# Reading a nanobody's interface with a four-helix bundle

The starting design is a 120-residue nanobody that sets its CDR3 loop against its target's helices and its CDR2 against a loop and the C-terminal tail. The target is a four-helix bundle protein from the Bacteroidota/Chlorobiota group. Every structure and binding effect described here is computed, not measured.

Target: MKKNDLLERTFKFGVDCIKFLRNLPNYPEYKVIRFQICKSATSLEANYEESQAGSSLKDFRNKIRISLRETRETNYWLRIIKSLSDFESSELDTLLQESFELKNIFGSILNNTKDKDNNIN

Starting design: EVQLVESGGGLVQAGGSLRLSCAASGFTFSYANMDWYRQAPGKQRVVVASILPNGNADYSNSVKGRFTISRDNAKNTVYLQMNSLKPEDTAVYYCAALMFSEYSPAKTYWGQGTQVTVSS

Backbone model:
């Protein structure tokens, strides 16, 4: 079966983030980080999914803009975990790379649709 | 290889109608945002209509109410029905596809264009 659907990719990323968070220590700083990533990683997928049902190009772009913001935030908190960690984690490195790739995809969608904002309703 | 091939252009009297077609290949059409642009002599290329994968469409103020964009995902084709044509609609019309996937950043692909000439 074909697995090149961005909806499936963003959903898997959100789930993989949550699974990774389960393995973090219960120190107070990780409680904050766990909450923030759980929120941002699921929100990026949810907003991308909503963009697929967008009522207009403007609505589509607004949802993509939110997904991009949440992806950047997820990447930020994952980088914080990396800096706090005393150990190597291939799972964390995979999530960091994936968040960077998703950021690039969402950013490119916005770049390739920006010229339309002034000309269509 | 991505290909967009426009057809249906020609000479028409003011007040008349034309239907443009754009046959698409080399990508998953049903996921693509599709557009019609036009370029009048001496002017920049501008979007006149855009259609999302779900079929929802947007139009420039200059064509709203006269032009209708539609898509047939089974035939990988996007259409522009142009009614109540005016001399101001004279331009080369281009089909465009915005492609994005899990593999690459978004990119816009262009057809070669089809000429529409509206005479008084």
């Amino acid at each position: 079966m074909k697995k090149n659907d961005l909806l499936e990719r963003t959903f898997k990323f959100g789930v993989d983030c949550i699974k990774f968070l389960r393995n973090l220590p219960n120190y107070p700083e990780y409680k904050v980080i766990r909450f923030q990533i759980c929120k941002s990683a699921t929100s990026l997928e949810a907003n991308y999914e909503e963009s697929q049902a967008g009522s207009s190009l403007k609505d589509f772009r607004n949802k993509i803009r939110i997904s991009l913001r949440e992806t950047r935030e997820t990447n930020y908190w994952l980088r914080i975990i990396k800096s706090l960690s005393d150990f190597e984690s291939s799972e964390l490195d995979t999530l960091l790379q994936e968040s960077f790739e998703l950021k690039n995809i969402f950013g490119s969608i916005l770049n390739n649709t920006k010229d339309k904002d002034n000309n269509i309703n | 290889e991505v290909q967009l091939v426009e057809s249906g252009g020609g000479l028409v009297q003011a007040g008349g109608s034309l239907r443009l077609s754009c046959a698409a290949s080399g990508f998953t059409f049903s996921y693509a945002n599709m557009d019609w642009y036009r370029q009048a002599p001496g002017k920049q290329r501008v979007v006149v209509a855009s259609i999302l994968p779900n079929g929802n469409a947007d139009y420039s103020n200059s064509v709203k109410g006269r032009f209708t964009i539609s898509r047939d995902n089974a035939k990988n084709t996007v259409y522009l029905q142009m009614n109540s044509l005016k001399p101001e609609d004279t331009a080369v019309y281009y089909c465009a596809a915005l492609m994005f996937s899990e593999y690459s950043p978004a990119k816009t692909y262009w057809g070669q264009g089809t000429q529409v000439t509206v005479s008084s």

Numbering runs sequentially along each chain, without an antibody scheme. Each step makes one or two replacements in the binder and is compared with the parent sequence, the best design so far.

## CDR3 and CDR2 against helices and loops

Q: Ser104 in CDR3 only grazes target Ile105. What's the likely effect of Ser104Asn?

A: Likely a loss in binding. The variant cannot be placed reliably on the target, and so faint an original contact does little to explain why.

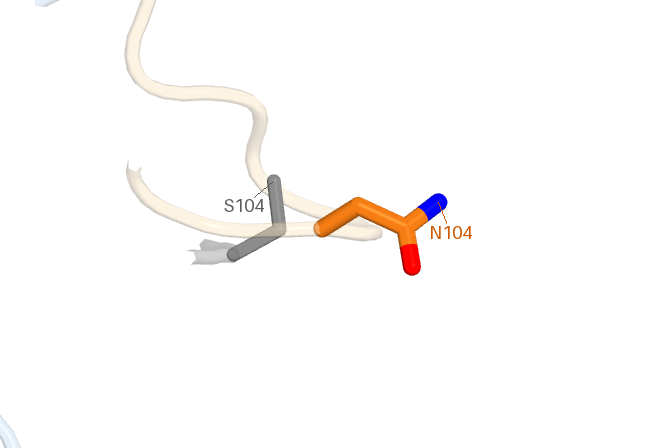
Ser104Asn, with the old side chain gray and the new one orange; target residues, blue in these close-ups, are here too distant to draw. Here and below, any dashes link polar atoms that lie close in one sampled model; the text counts only contacts that most of the models share.

Q: Leu52 in CDR2 rests against target Gly54, Ser56 and Phe60. Is Leu52Gln an upgrade?

A: No, a predicted downgrade, with no dependable binding arrangement. A polar amide is probably a poorer partner than leucine for the target's phenyl ring.

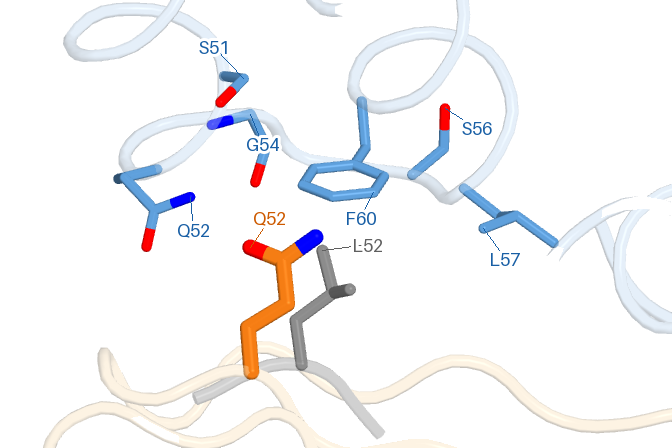
Leu52Gln beside target Gly54, Ser56, Leu57 and Phe60.

Q: Phe100 in CDR3 nestles among target Leu6, Tyr48 and Ile109. Before Phe100Pro goes on the order sheet, does it hurt binding?

A: Yes, predicted binding suffers, and the binder's placement becomes uncertain. Proline offers less hydrophobic surface and restricts the backbone, either of which could unsettle the loop.

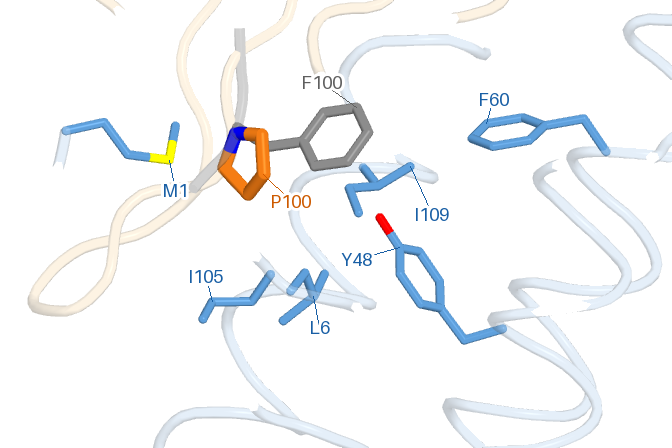
Phe100Pro among target Leu6, Tyr48, Phe60 and Ile109.

Q: Glu102 in CDR3 leans on target Arg9 and hydrogen-bonds to it through the binder's backbone. What's the likely effect of Glu102Ala?

A: Likely a gain in binding, and Ala102 joins the parent sequence. Both contacts persist, so they do not explain the gain. Shedding a negative charge near target Asp5 may help.

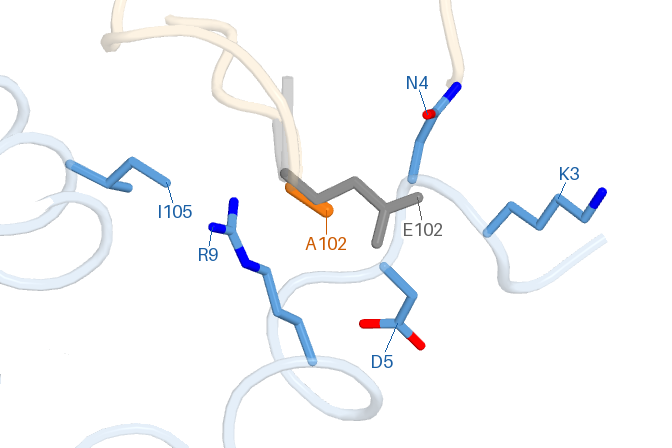
Glu102Ala near target Asp5 and Arg9.

Q: Binder Asn56 hydrogen-bonds to the backbone of target Gly54 and touches Ser55. Binder Ala106 lies against target Ser108 and Ile109, its backbone bonding to Ser108 and Asn112. Is Asn56Ser/Ala106Asp an upgrade?

A: No, a large predicted downgrade, with no trustworthy model of the complex. Serine may fall short of the target loop, and aspartate may bury a charge against the helix, but the two effects cannot be separated.

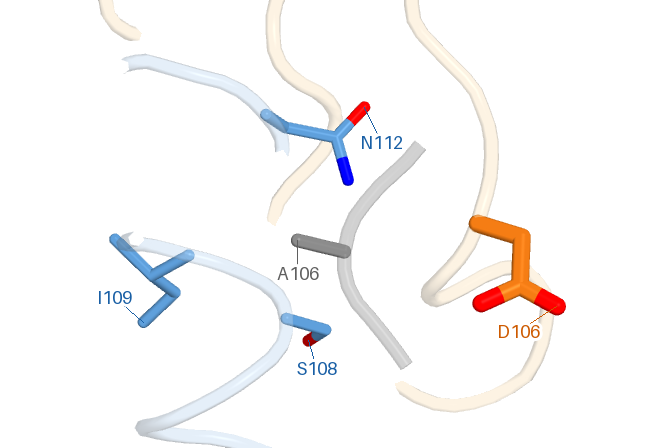
Ala106Asp, overlaid on the earlier design's pose, beside target Ser108, Ile109 and Asn112.

Q: Binder Asp58 touches target Ser56, Ile120 and Asn121 and hydrogen-bonds to the backbone of target Leu57. Binder Tyr59 pairs backbone to backbone with target Asn121. Before we order Asp58Leu/Tyr59Val, does it hurt binding?

A: Yes, predicted binding suffers badly, and no clear docking emerges. Leucine cannot make aspartate's side-chain hydrogen bond, and valine may disturb the backbone pairing. Either could contribute.

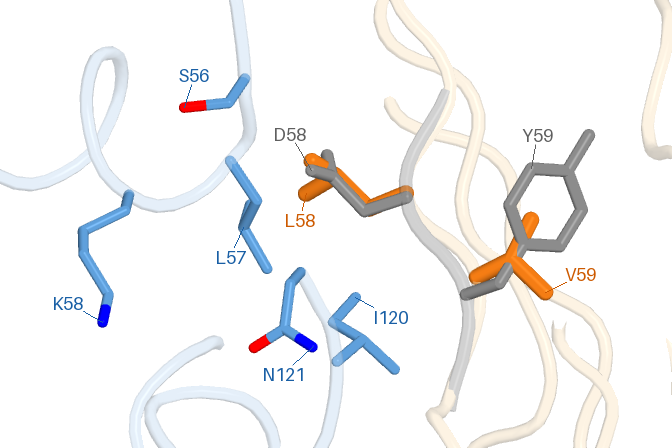
Asp58Leu/Tyr59Val, overlaid on the earlier design's pose, near target Ser56, Leu57, Ile120 and Asn121.

## Around the target's Phe60 and N-terminus

Q: Tyr31 in CDR1 brushes target Met1 and Lys2, while binder Leu52 meets target Ser56 and Phe60. What's the likely effect of Tyr31Asn/Leu52Asn?

A: Likely a large loss in binding, with the new contacts too uncertain to read. As with Leu52Gln, an amide may suit target Phe60 poorly, though the replacement at 31 could share the blame.

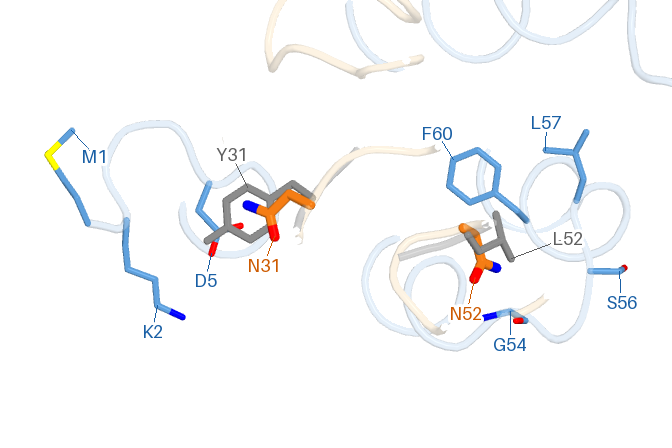
Tyr31Asn/Leu52Asn, overlaid on the earlier design's pose, near target Met1, Lys2, Ser56 and Phe60.

Q: In the current parent sequence, Phe100 contacts target Leu6, Tyr48, Phe60 and Ile109. Is Phe100Ile an upgrade?

A: Yes, a predicted upgrade, and it is carried forward. Isoleucine keeps only target Phe60 and Ile109, but binder Tyr37 now reaches target Lys116, and binder Tyr103 reaches target Asp5. A compact hydrophobic residue, free of proline's backbone constraint, may let the whole binder seat better.

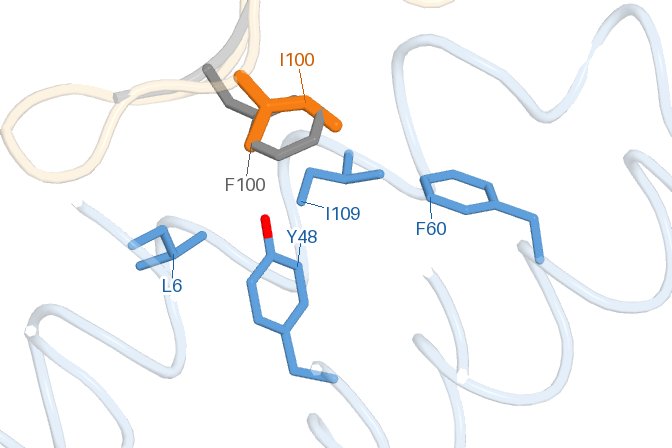
Phe100Ile among target Leu6, Tyr48, Phe60 and Ile109.

Q: Binder Tyr31 now hydrogen-bonds to the backbone of target Lys2 and touches Lys3 and Asn4, while binder Asn33 skims target Leu57 and Phe60. Before we order Tyr31His/Asn33Ile, does it hurt binding?

A: No, it is predicted to help, and both replacements enter the parent sequence. His31 rests on target Lys2 and Asn4 and Ile33 on target Phe60, although binder Thr108 loses its backbone bond to target Asn112. Added hydrophobic contact with Phe60 is a plausible reason, but neither replacement is tested alone.

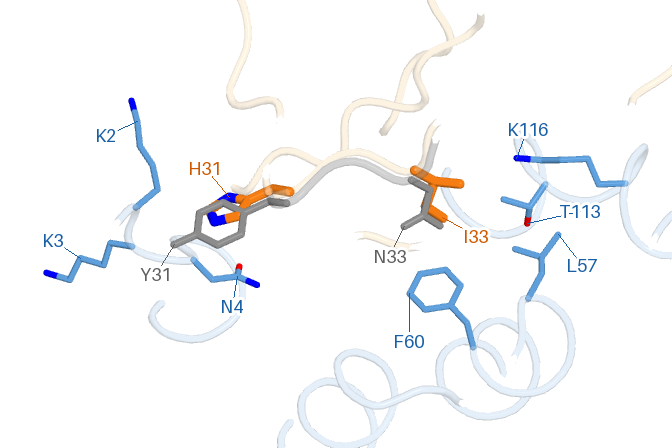
Tyr31His/Asn33Ile near target Lys2, Asn4, Leu57 and Phe60.

## The target's C-terminal helix and the surrounding interface

Q: Binder Ser104 grazes target Ile105, and binder Ala106 still fits against target Ser108 and Ile109, with backbone bonds to Ser108 and Asn112. What's the likely effect of Ser104Asp/Ala106Leu?

A: Likely a loss in binding. Asp104 finds no lasting partner, and Leu106 keeps the packing without the backbone bonds. Binder Tyr103 gains contact with target Arg9 but loses a hydrogen bond to Asp5. Leucine's bulk may lift the backbone off the helix, though the new charge could also matter.

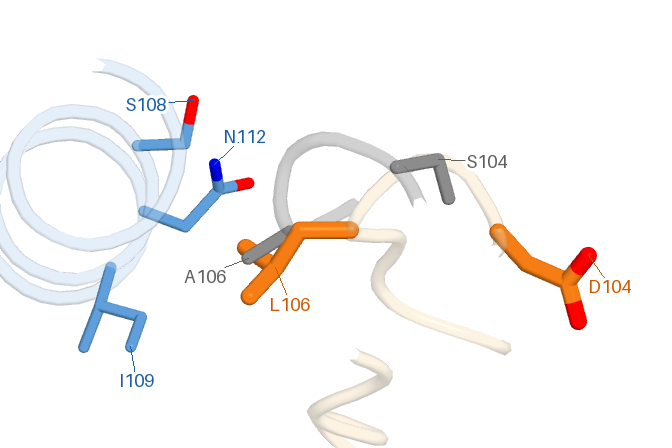
Ser104Asp/Ala106Leu with target Ser108, Ile109 and Asn112.

Q: Binder Ser104 only just meets target Ile105, whereas binder Thr108 hydrogen-bonds to target Asn112. Is Ser104Arg/Thr108Ala an upgrade?

A: No, a predicted downgrade. Each new residue merely brushes the old partner. Binder His31 also leaves target Asn4, and binder Tyr103 loses its bond to target Asp5. The missing hydroxyl is a plausible cause, but arginine's part is unresolved.

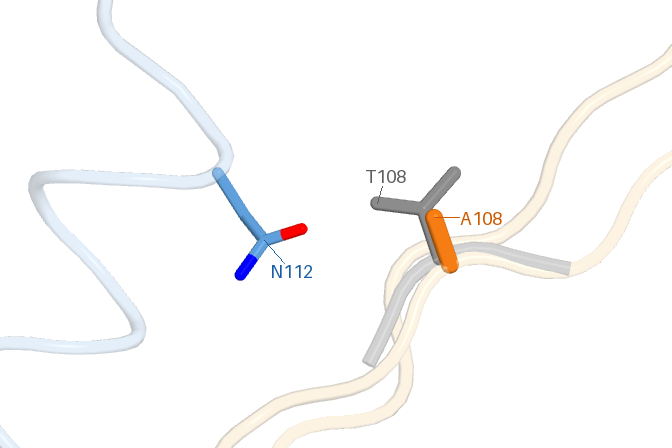
Thr108Ala beside target Asn112.

Q: Over in CDR2, Ala57 has no consistent contact with the target. Before Ala57Leu goes on the order sheet, does it hurt binding?

A: Yes, predicted binding suffers greatly. The leucine finds no steady partner either. Binder Thr108 regains its backbone bond to target Asn112, but binder His31, Val47 and Leu52 lose target Asn4, Ile120 and Ser56, respectively. The damage seems indirect, perhaps because extra bulk shifts CDR2.

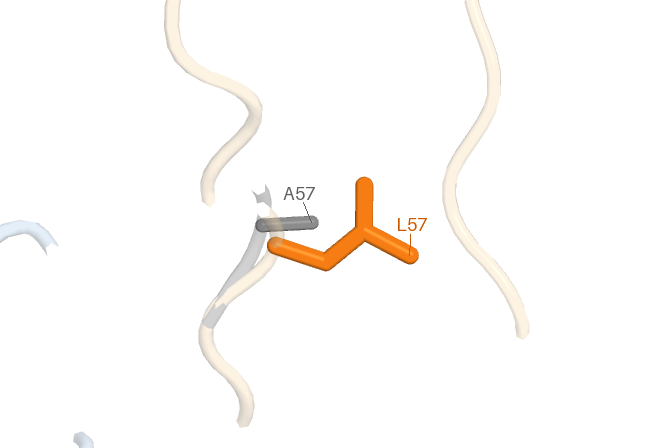
Ala57Leu, with no target residue near enough to draw.

Q: Asp35 in CDR1 lies against target Lys116 in a salt bridge. Binder Ala102 now touches target Asp5 and Leu6, its backbone still bonded to Arg9. What's the likely effect of Asp35Gln/Ala102His?

A: Likely a large loss in binding, with no reliable placement on the target. Neutral glutamine cannot form the salt bridge, and histidine may crowd the target's first helix. This step cannot tell us which matters more.

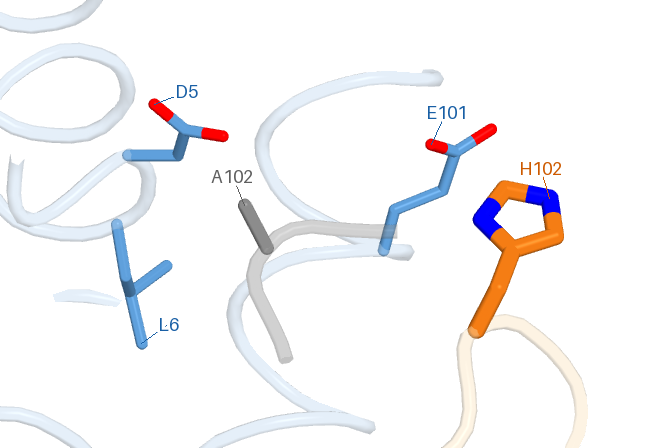
Ala102His, overlaid on the earlier design's pose, near target Asp5, Leu6 and Glu101.

Q: Return to binder Thr108 and its hydrogen bond with target Asn112. Is Thr108Ser an upgrade?

A: No, more of a sidegrade in the prediction, so threonine stays. Serine keeps that bond, although binder Ala106 loses its backbone bond to the same asparagine. The hydroxyl appears to matter more than threonine's methyl group.

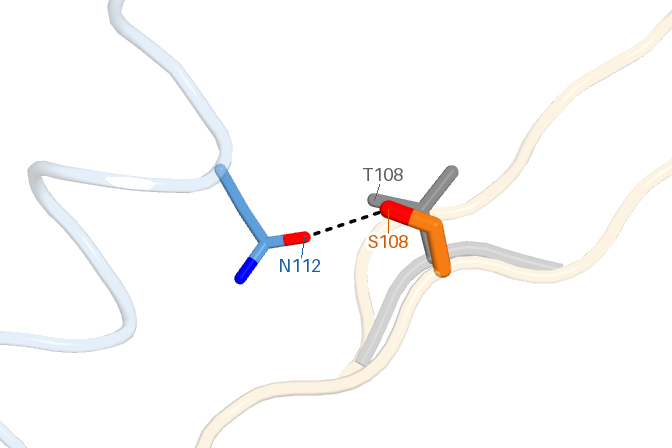
Thr108Ser beside target Asn112.

## The two ends of the target chain

Q: Binder His31 sits against target Lys2 and Asn4. Before we order His31Gly, does it hurt binding?

A: No, it is predicted to be essentially neutral, and the parent sequence stands. Glycine makes no lasting target contact, which suggests that histidine's contacts here add little.

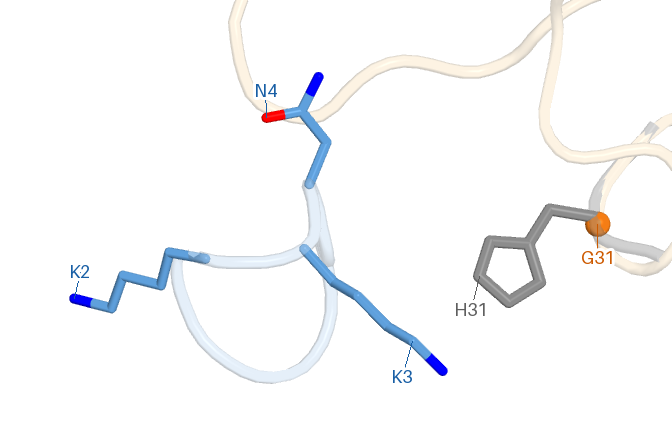
His31Gly near target Lys2, Lys3 and Asn4.

Q: Binder Tyr59 shares a backbone-to-backbone hydrogen bond with target Asn121. What's the likely effect of Tyr59Gly?

A: Likely a loss in binding. The bond disappears, leaving glancing contact with target Asn119, Ile120 and Asn121. A side chain can position its own backbone, and flexible glycine may do that less well than tyrosine.

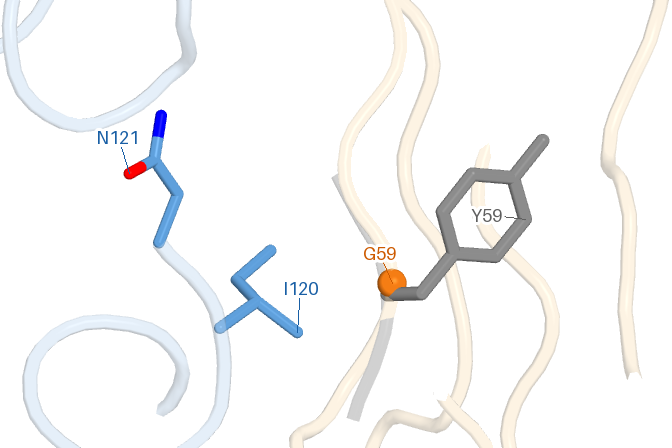
Tyr59Gly beside target Ile120 and Asn121.

Q: Starting from that same bond to target Asn121, is Tyr59Val alone an upgrade?

A: No, a predicted downgrade. Valine also loses the bond, only skimming target Ile120 and Asn121, and binder His31 leaves target Asn4. Flexibility therefore seems an incomplete explanation, and tyrosine's ring may support the local shape. The larger loss with Asp58Leu/Tyr59Val suggests that Asp58 matters too, though that step has a different parent sequence.

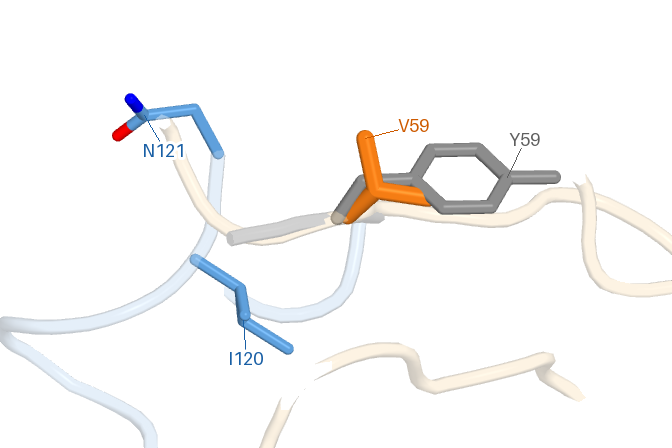
Tyr59Val beside target Ile120 and Asn121.

Q: Binder His31 still touches target Lys2 and Asn4 in the parent sequence. Before we order His31Ser, does it hurt binding?

A: No, expected binding is about the same, and histidine stays. Serine holds no steady contact, and binder Tyr103 loses its hydrogen bond to target Asp5. As with glycine, the position looks tolerant.

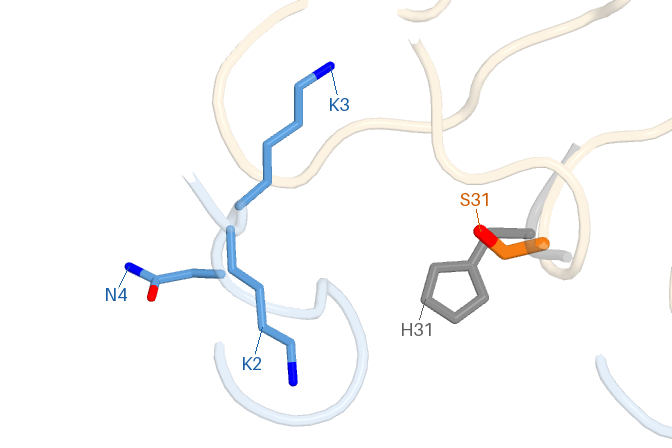
His31Ser near target Lys2, Lys3 and Asn4.

## The whole interface

The best design in this series carries Tyr31His/Asn33Ile/Phe100Ile/Glu102Ala. It ranks far above the start in predicted binding, and its interface is modelled with confidence.

Final design: EVQLVESGGGLVQAGGSLRLSCAASGFTFSHAIMDWYRQAPGKQRVVVASILPNGNADYSNSVKGRFTISRDNAKNTVYLQMNSLKPEDTAVYYCAALMISAYSPAKTYWGQGTQVTVSS

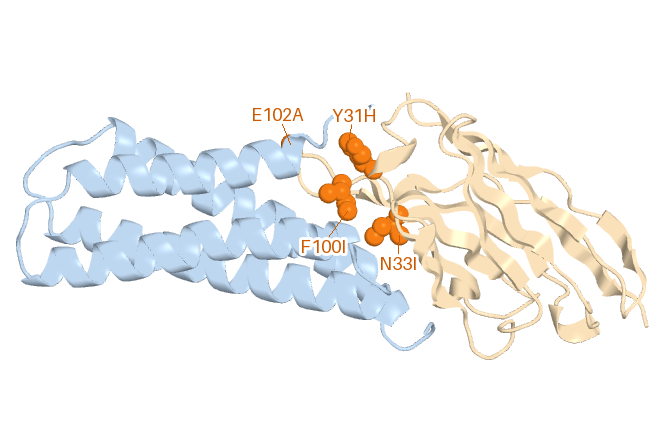
The final complex, with the target pale blue, the binder pale orange and side chains that differ from the start as orange spheres.

What does this target want? The predictions favor aliphatic side chains around its Phe60 and Ile109, supplied by binder Ile33, Leu52 and Ile100. They favor small residues at binder positions 102 and 106, where the backbone bonds to the helices, and at 57, which appears to act indirectly.

Around these, the favored binder has a hydroxyl at 108 for target Asn112, Asp35 for target Lys116, Asn56 and Asp58 for the target loop's backbone, and Tyr59 to pair with the tail. The evidence for binder positions 33, 35, 56, 58 and 106 comes only from paired replacements, so it is less certain.

Binder position 31 accepts histidine, glycine or serine about equally, while no variant that replaces Ser104 improves the design. The predictions argue against amides at binder position 52, proline at 100, glycine or valine at 59 and leucine at 57, and more tentatively against bulk or charge at 102 and 106.